# Editing a minibinder against a DUF2521 family protein

The starting design is a 75-residue minibinder that rests its first and third helices against a helical surface of its target, a DUF2521 family protein.

Target sequence: MAEVLSFYQLKTKRDVTLEKKLLRTLSLQQVTAASEKFTKKLFPFADDPAGIMSDGCIDFAIEAFLAGGRYGESSKYGESFDDIKKRSFQEEAELIEELAGCLQSWGICSVWSGKCHVYIHLQRIFLSMWWQEGFRESEKRHKLRLH

Starting design: MSEEERARAKVRRKARFAARKLARRHPDGPSDSQLREFRRELHRGLRKRGFSERQVRRGLEIFDEKLEIIQEAQQ

In silico complex, binder last:
Amino acid sequence: MAEVLSFYQLKTKRDVTLEKKLLRTLSLQQVTAASEKFTKKLFPFADDPAGIMSDGCIDFAIEAFLAGGRYGESSKYGESFDDIKKRSFQEEAELIEELAGCLQSWGICSVWSGKCHVYIHLQRIFLSMWWQEGFRESEKRHKLRLH
Amino acid sequence: MSEEERARAKVRRKARFAARKLARRHPDGPSDSQLREFRRELHRGLRKRGFSERQVRRGLEIFDEKLEIIQEAQQ
Repeated sequence: MAEVLSFYQLKTKRDVTLEKKLLRTLSLQQVTAASEKFTKKLFPFADDPAGIMSDGCIDFAIEAFLAGGRYGESSKYGESFDDIKKRSFQEEAELIEELAGCLQSWGICSVWSGKCHVYIHLQRIFLSMWWQEGFRESEKRHKLRLH
Repeated sequence: MSEEERARAKVRRKARFAARKLARRHPDGPSDSQLREFRRELHRGLRKRGFSERQVRRGLEIFDEKLEIIQEAQQ
């Protein structure tokens, strides 16, 4: 009983430590710039009201980055990138769904008809890019430690 | 994924977003007054979205934990 609780506490501490290290490597300036470019791709002629859309996209990029980072250790066990990606599929789909809901609630998607496919595709590309950045950064950490 | 697991994931994500947003607004750390006001806004936002009292309480705990992590990472 006590040993099981200590095991879960240790596992949680490792996750927090990994998250802190990943956040230290992440450039807020780079995330902000990428998020602004992403919102401009979605709506090249619309104003971003008070930066609400780009600020929200920053948070989704960071969540994707941290999600990818949690899997970087897995590549040392010979698991292919594709198999690792499949294991994260539901988490990534939840992020895409939430981002789409936020864009709709921000009023940006009032002209969704005919363009829904493009917006969902761009969201998937954006979040997948940050997932891969987090995965590669965490993978580098593990490879250097195991060298 | 069950609806309960989806709700927990959404609450966790909302709390993390809130913690990062507050930290971005106050790079040198928020005052106690700024923290209390932001925490109240998070509480209201979670309640408006229909989360249960248990889920709202959990969200505020996650917010506090995440904010501490972010502040430690900035040092």

Binder helix 1 faces an acidic patch. Its Arg13, Arg16, Arg20 and Arg24 form salt bridges across target Asp55, Asp59, Glu63 and Glu98, while its Phe17 lies against target Asp59, Phe60 and Glu63. From helix 3, binder Lys66, Ile69, Glu72 and Ala73 meet a second stretch, made up of target Val16, Glu19, Lys20 and Arg24.

All the structures and effects on binding described here are computed, not measured.

## Design 1: p.Phe17Ile

What happens when the aromatic ring at binder position 17, in helix 1, gives way to a smaller, branched side chain?

Prediction: With p.Phe17Ile, computed binding goes up sharply from the start. Isoleucine touches the same target residues as phenylalanine, Asp59, Phe60 and Glu63, but the binder shifts. Its Met1 and Arg6 reach target Glu91 and Gln90, and its Arg12 replaces its Lys66 in pairing with target Glu19. Some packing against target Val16 and Glu63 is lost. The gain may come from this reseating more than from any local contact. This design becomes the current lead.

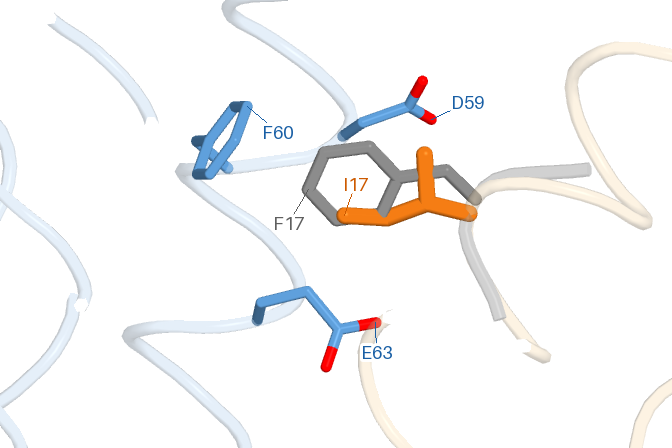
The p.Phe17Ile edit, with the old side chain in gray, the new one in orange, and target Asp59, Phe60 and Glu63 in blue. These views use one predicted model apiece and draw its polar contacts as dashes; only those that persist from model to model count as bonds in the text.

## Design 2: p.Arg20Lys and p.Arg54Val

How does the binder fare with lysine at position 20 in helix 1 and valine at position 54 in helix 3?

Prediction: It is predicted to bind far worse, and the current lead stays. No reliable placement on the target emerges. Binder Arg20 had paired with target Asp59 and Glu63 and leaned on Ile62, whereas binder Arg54 had no lasting partner. Lysine may lack the reach of arginine's broad charged group, although the paired edits prevent a firm attribution.

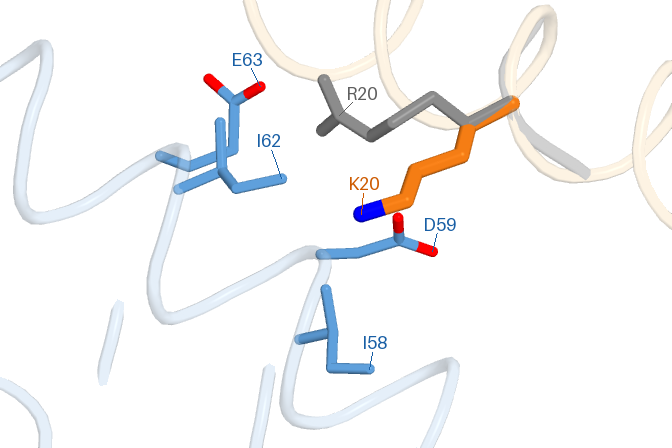
The p.Arg20Lys edit, superimposed on the earlier pose, with target Ile58, Asp59, Ile62 and Glu63.

## Design 3: p.Arg16Glu

What follows from reversing the charge at binder position 16 in helix 1?

Prediction: Predicted affinity is about the same with p.Arg16Glu, which is not kept. Arginine formed salt bridges with target Glu19 and Glu63 and rested on Leu66, while glutamate only grazes target Tyr8. The binder adopts a different pose, so this result does not show that the original site accepts a negative charge.

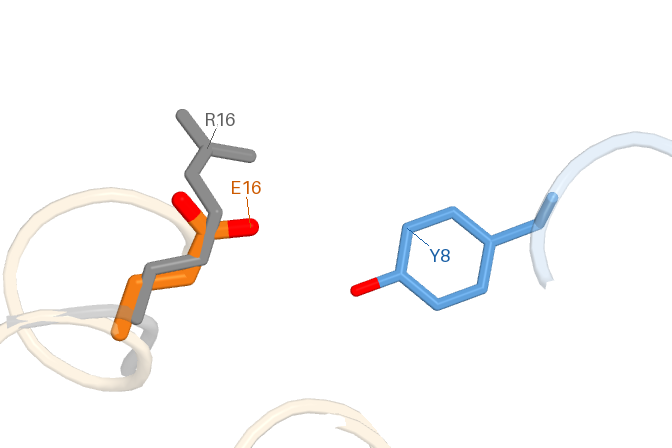
The p.Arg16Glu edit and target Tyr8, with the old binder superimposed on the new pose.

## Design 4: p.Lys66His

Does histidine in place of binder Lys66, in helix 3, make a difference?

Prediction: The edit is predicted to be helpful, and it joins the current lead. Both the long, charged lysine and the compact, mostly neutral histidine merely brush target Leu23, so the contacts leave the gain unexplained.

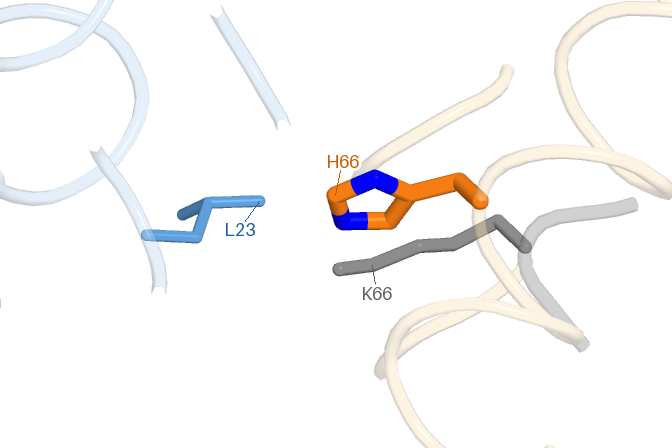
The p.Lys66His edit beside target Leu23.

## Design 5: p.Ala9Gln and p.Ala73Leu

What comes of enlarging binder Ala9 in helix 1 to glutamine and Ala73 in helix 3 to leucine?

Prediction: Predicted affinity is higher, and both edits are carried forward. Binder Ala9 hardly reached target Glu91, but glutamine lies against target Arg70 and hydrogen-bonds to it. Binder Ala73 had no stable contact in the current lead, but leucine nestles against target Leu23 and Arg24. Binder Arg8 also gains a salt bridge to target Asp15. The polar contacts, the nonpolar packing or both could be responsible.

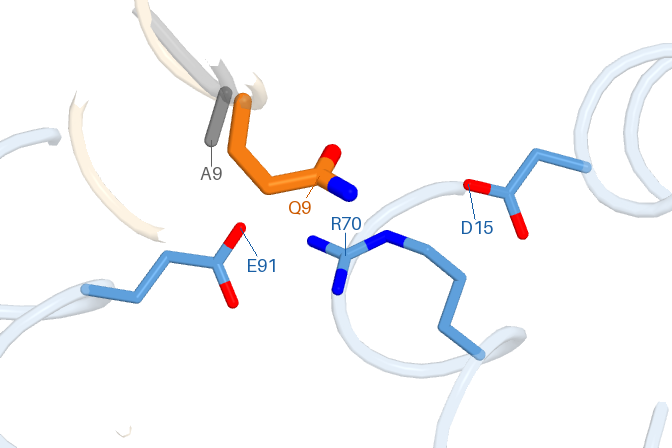
The p.Ala9Gln edit with target Asp15, Arg70 and Glu91.

## Design 6: p.Arg24Tyr

How does tyrosine compare with arginine at binder position 24 in helix 1?

Prediction: Computed binding goes down with p.Arg24Tyr, so the edit is dropped. Arginine made salt bridges to target Asp55 and Asp59, whereas the neutral ring only skims target Leu28, Asp59 and Ile62. A new hydrogen bond from binder His66 to target Glu19 apparently fails to offset the lost charge pairing.

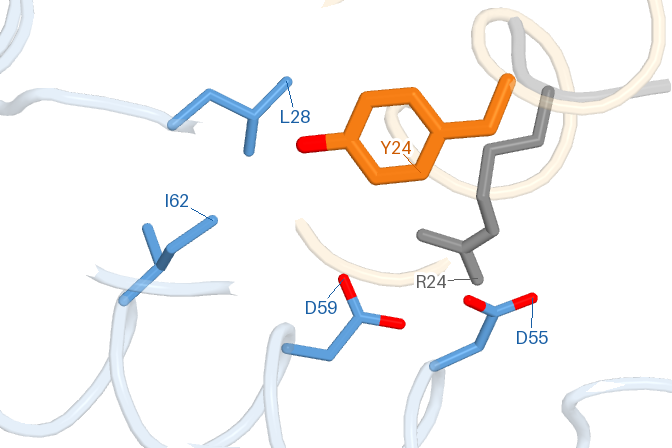
The p.Arg24Tyr edit among target Leu28, Asp55, Asp59 and Ile62.

## Design 7: p.Arg8Ile

What if binder Arg8, early in helix 1, becomes a nonpolar isoleucine?

Prediction: The edit is predicted to be harmless but brings no gain, and the current lead stands. Arginine paired with target Asp15 while sitting near the positive target Lys11. Isoleucine holds on to neither, so losing an attraction and a repulsion together may balance out.

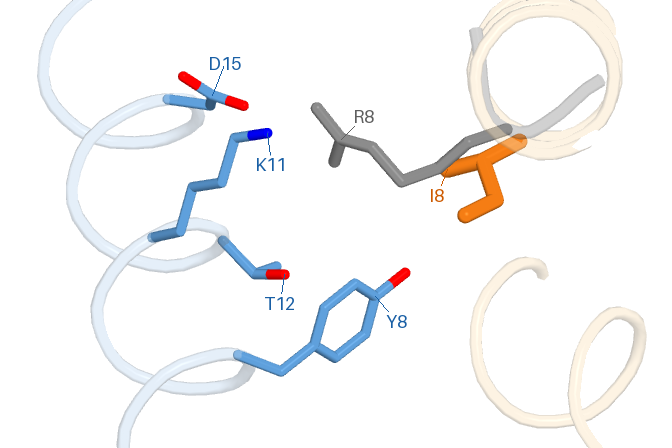
The p.Arg8Ile edit with target Tyr8, Lys11, Thr12 and Asp15.

## Design 8: p.Ile17Phe and p.Arg58Val

What is the effect of restoring binder Phe17 while placing valine at position 58 in helix 3?

Prediction: Computed binding holds roughly level, and neither edit is retained. Phenylalanine meets the same target residues as isoleucine, and valine settles on target Thr12, which arginine scarcely reached. Binder Glu65 and Glu68 take over from Glu72 in pairing with target Lys20, while helix 1 loses contacts with target Gln90 and Glu91. Gains along helix 3 may offset a cost of phenylalanine, or isoleucine may matter less in this background.

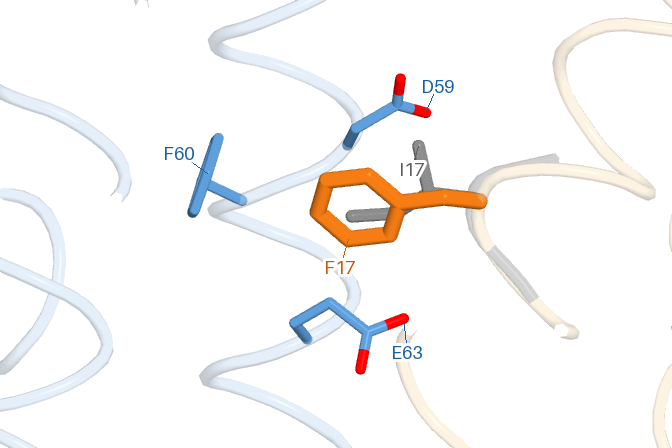
The p.Ile17Phe edit against target Asp59, Phe60 and Glu63.

## Design 9: p.Glu4Asp and p.Arg24Gln

How does the binder respond to aspartate at position 4 and glutamine at position 24, both in helix 1?

Prediction: Predicted affinity is lower, and the pair is set aside. Neither acid at binder position 4 engages the target consistently. Glutamine, shorter than arginine and uncharged, gives up the salt bridges to target Asp55 and Asp59, making it the likelier cause.

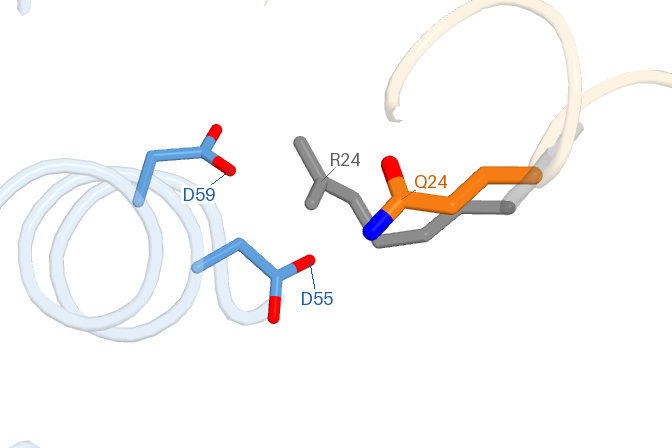
The p.Arg24Gln edit with target Asp55 and Asp59.

## Design 10: p.Arg8Lys

Does it matter whether arginine or lysine supplies the charge at binder position 8?

Prediction: The p.Arg8Lys design is predicted to bind about as well as the current lead and does not replace it. Lysine loses both the bridge to target Asp15 and the closeness to target Lys11, while binder Glu65 gains packing against target Val16. As with isoleucine, the bridge appears dispensable.

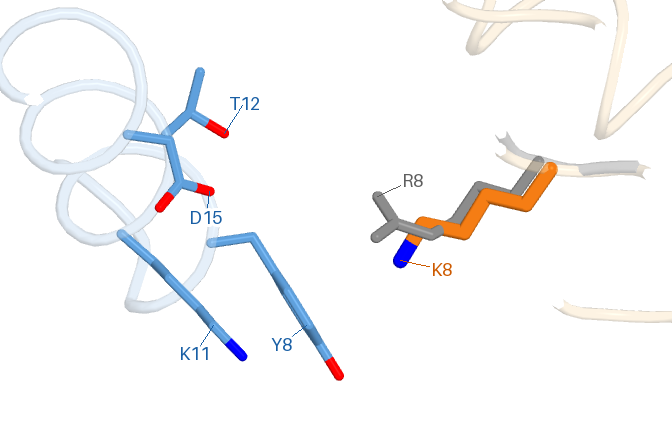
The p.Arg8Lys edit with target Tyr8, Lys11, Thr12 and Asp15.

## Design 11: p.Ile17Arg and p.Arg20Trp

What happens when binder helix 1 takes arginine at position 17 and tryptophan at position 20?

Prediction: Together the edits are predicted to be harmful, and neither is kept. Binder Arg17 still touches target Asp59 and Phe60 but not Glu63. Binder Trp20 lies on target Leu28 and Ile62, without arginine's salt bridges to Asp59 and Glu63 or its hydrogen bond to the Asp59 backbone. Binder Gln9 also stops packing against target Arg70. Aromatic bulk seems a poor substitute for that polar network, though neither edit is tested alone.

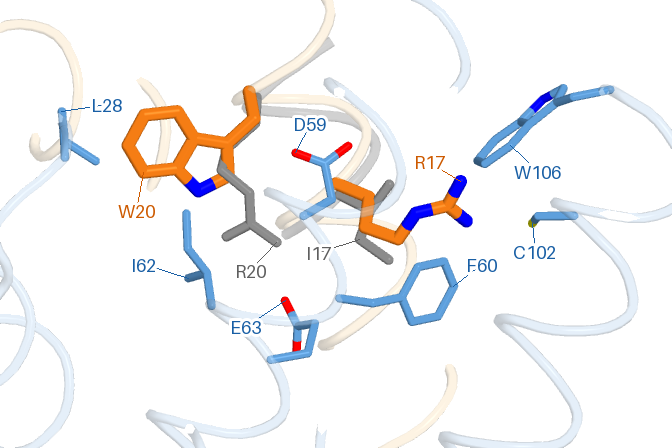
The p.Ile17Arg and p.Arg20Trp edits amid target residues including Leu28, Asp59, Phe60, Ile62 and Glu63.

## Design 12: p.Gln9Trp and p.Arg13Tyr

How do aromatic side chains fare at binder positions 9 and 13 in helix 1?

Prediction: Predicted affinity is essentially unchanged, so the current lead remains. Binder Trp9 leaves target Arg70 to lie across Glu91, Glu94 and Leu95, hydrogen-bonding to the Glu91 backbone. Binder Tyr13 keeps arginine's packing against target Glu63 and Leu95 but lacks its salt bridges to Glu91, Glu94 and Glu98. Ring packing and a new bridge from binder Lys10 to target Glu94 may compensate.

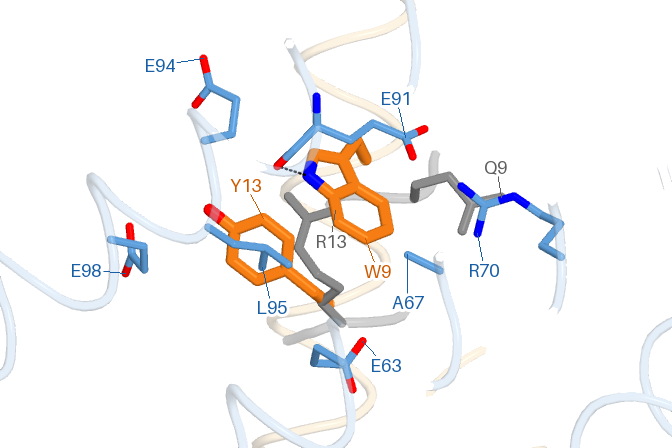
The p.Gln9Trp and p.Arg13Tyr edits with target residues including Glu63, Arg70, Glu91, Glu94, Leu95 and Glu98.

## Design 13: p.Arg16Met

What does a long, uncharged methionine do in place of binder Arg16?

Prediction: Computed binding goes down steeply, and p.Arg16Met is discarded. Arginine fitted against target Glu19, Glu63 and Leu66 and bridged both acids, while methionine makes only glancing contact with them. Binder Arg6 and Arg8 lose contacts too. This pose seems to depend on the charge and fit of arginine, a need that glutamate in design 3 may have escaped through its different pose.

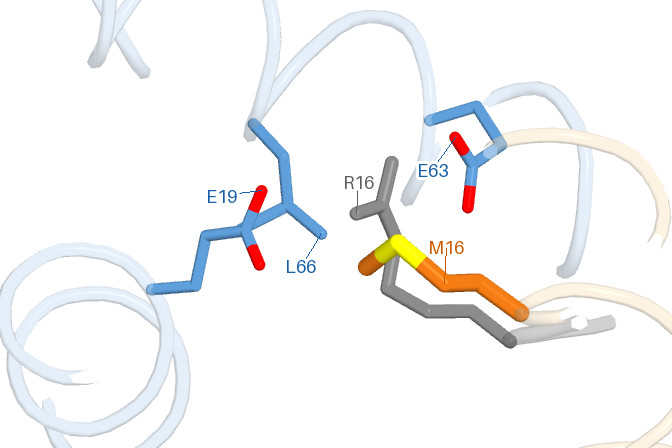
The p.Arg16Met edit with target Glu19, Glu63 and Leu66.

## Design 14: p.Glu4Asp

What does shortening binder Glu4 to aspartate do on its own?

Prediction: The edit is predicted to be neutral and is not adopted. Neither side chain has a persistent target partner. This points to p.Arg24Gln as the source of the decline in design 9.

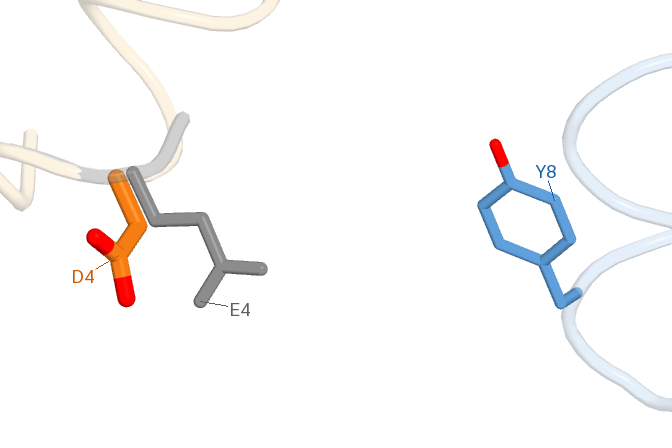
The p.Glu4Asp edit with target Tyr8.

## Design 15: p.Arg13Lys and p.Arg16Trp

What results from putting lysine at binder position 13 and tryptophan at position 16?

Prediction: Predicted affinity is far lower, and both arginines stay. The binder cannot be placed with confidence, so its new contacts are unknown. Between them, the arginines had paired with target Glu19, Glu63, Glu91, Glu94 and Glu98. Design 13 makes the loss of binder Arg16 a plausible cause, but lysine may contribute.

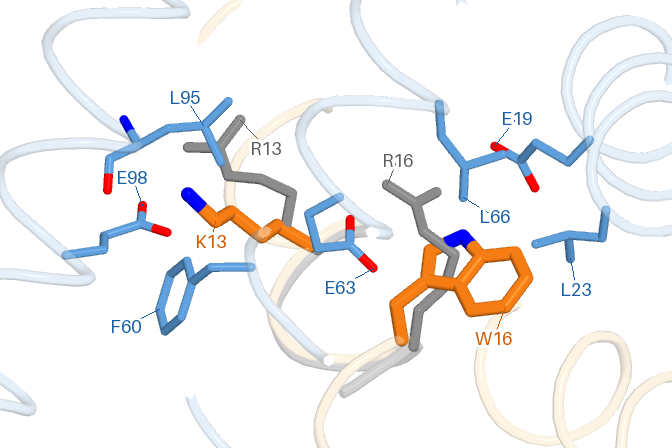
The p.Arg13Lys and p.Arg16Trp edits, superimposed on the earlier pose, with target residues including Glu19, Glu63, Leu66, Leu95 and Glu98.

## Design 16: p.Ile69Thr

How does a smaller, more polar threonine serve at binder position 69 in helix 3?

Prediction: Computed binding hardly moves with p.Ile69Thr, and the current lead keeps isoleucine. Both side chains rest against target Lys20, suggesting that threonine's similar branched shape is enough for this contact.

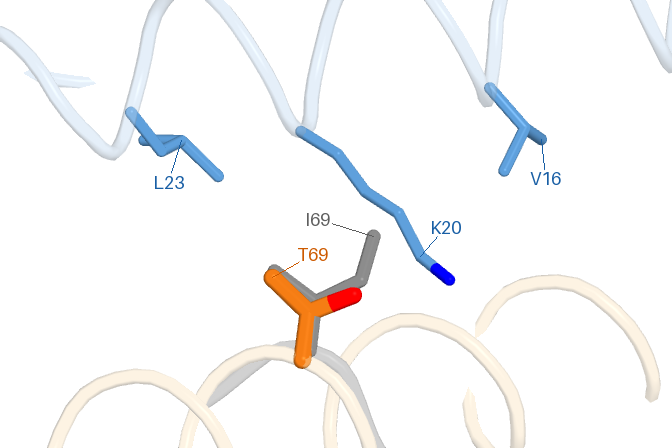
The p.Ile69Thr edit with target Val16, Lys20 and Leu23.

## Design 17: p.Arg24Ser

What if binder Arg24 becomes a small, polar serine?

Prediction: The p.Arg24Ser design is predicted to bind worse and is not taken forward. Serine makes no lasting contact where arginine paired with target Asp55 and Asp59. Tyrosine, glutamine and serine differ in size but all lack positive charge, which is probably their shared shortcoming.

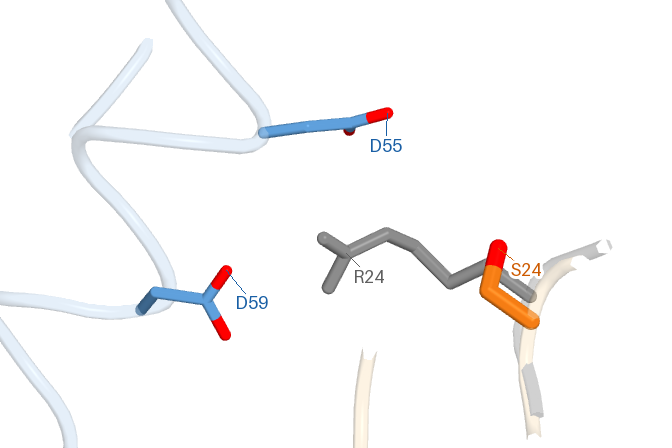
The p.Arg24Ser edit with target Asp55 and Asp59.

## The best design overall

Design 5 finishes as the lead, carrying p.Ala9Gln, p.Phe17Ile, p.Lys66His and p.Ala73Leu. It is predicted to bind far better than the starting design, and its interface is modelled with confidence.

Final sequence: MSEEERARQKVRRKARIAARKLARRHPDGPSDSQLREFRRELHRGLRKRGFSERQVRRGLEIFDEHLEIIQELQQ

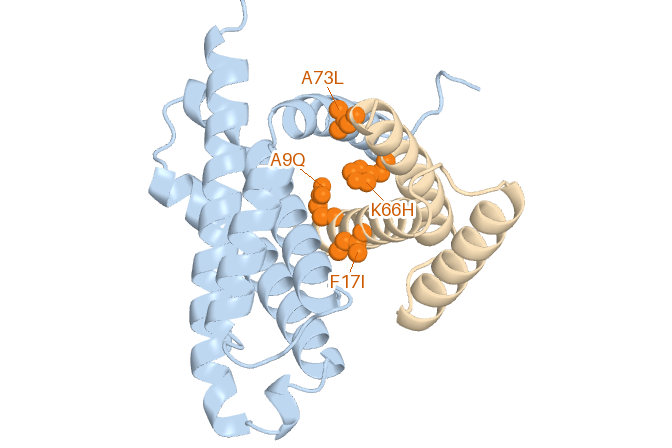
The whole final complex, with the target in pale blue, the binder in pale orange and the side chains that differ from the start as orange spheres.

## What this target wants from a binder

The predictions favor a helix that presents arginines to the target's acidic surface. The clearest cases are binder Arg24, facing target Asp55 and Asp59, and, in this pose, binder Arg16, between target Glu19 and Glu63. Binder Arg20 also appears important, though it changes only alongside other edits. Binder Arg13 seems more replaceable, since tyrosine is tolerated there together with Trp9.

Around these charges, the predictions favor a compact nonpolar isoleucine at binder position 17, although phenylalanine paired with Val58 does about as well. They also favor binder His66, for unclear reasons, and the combination of a hydrogen-bonding Gln9 near target Arg70 with a nonpolar Leu73 against target Leu23 and Arg24. Binder positions 4, 8 and 69 tolerate the substitutions tried.

The changes to avoid, judging by computed binding, are neutral side chains at binder position 24, methionine at position 16, and the paired edits that put lysine or tryptophan in place of binder Arg20 or of Arg13 and Arg16 together.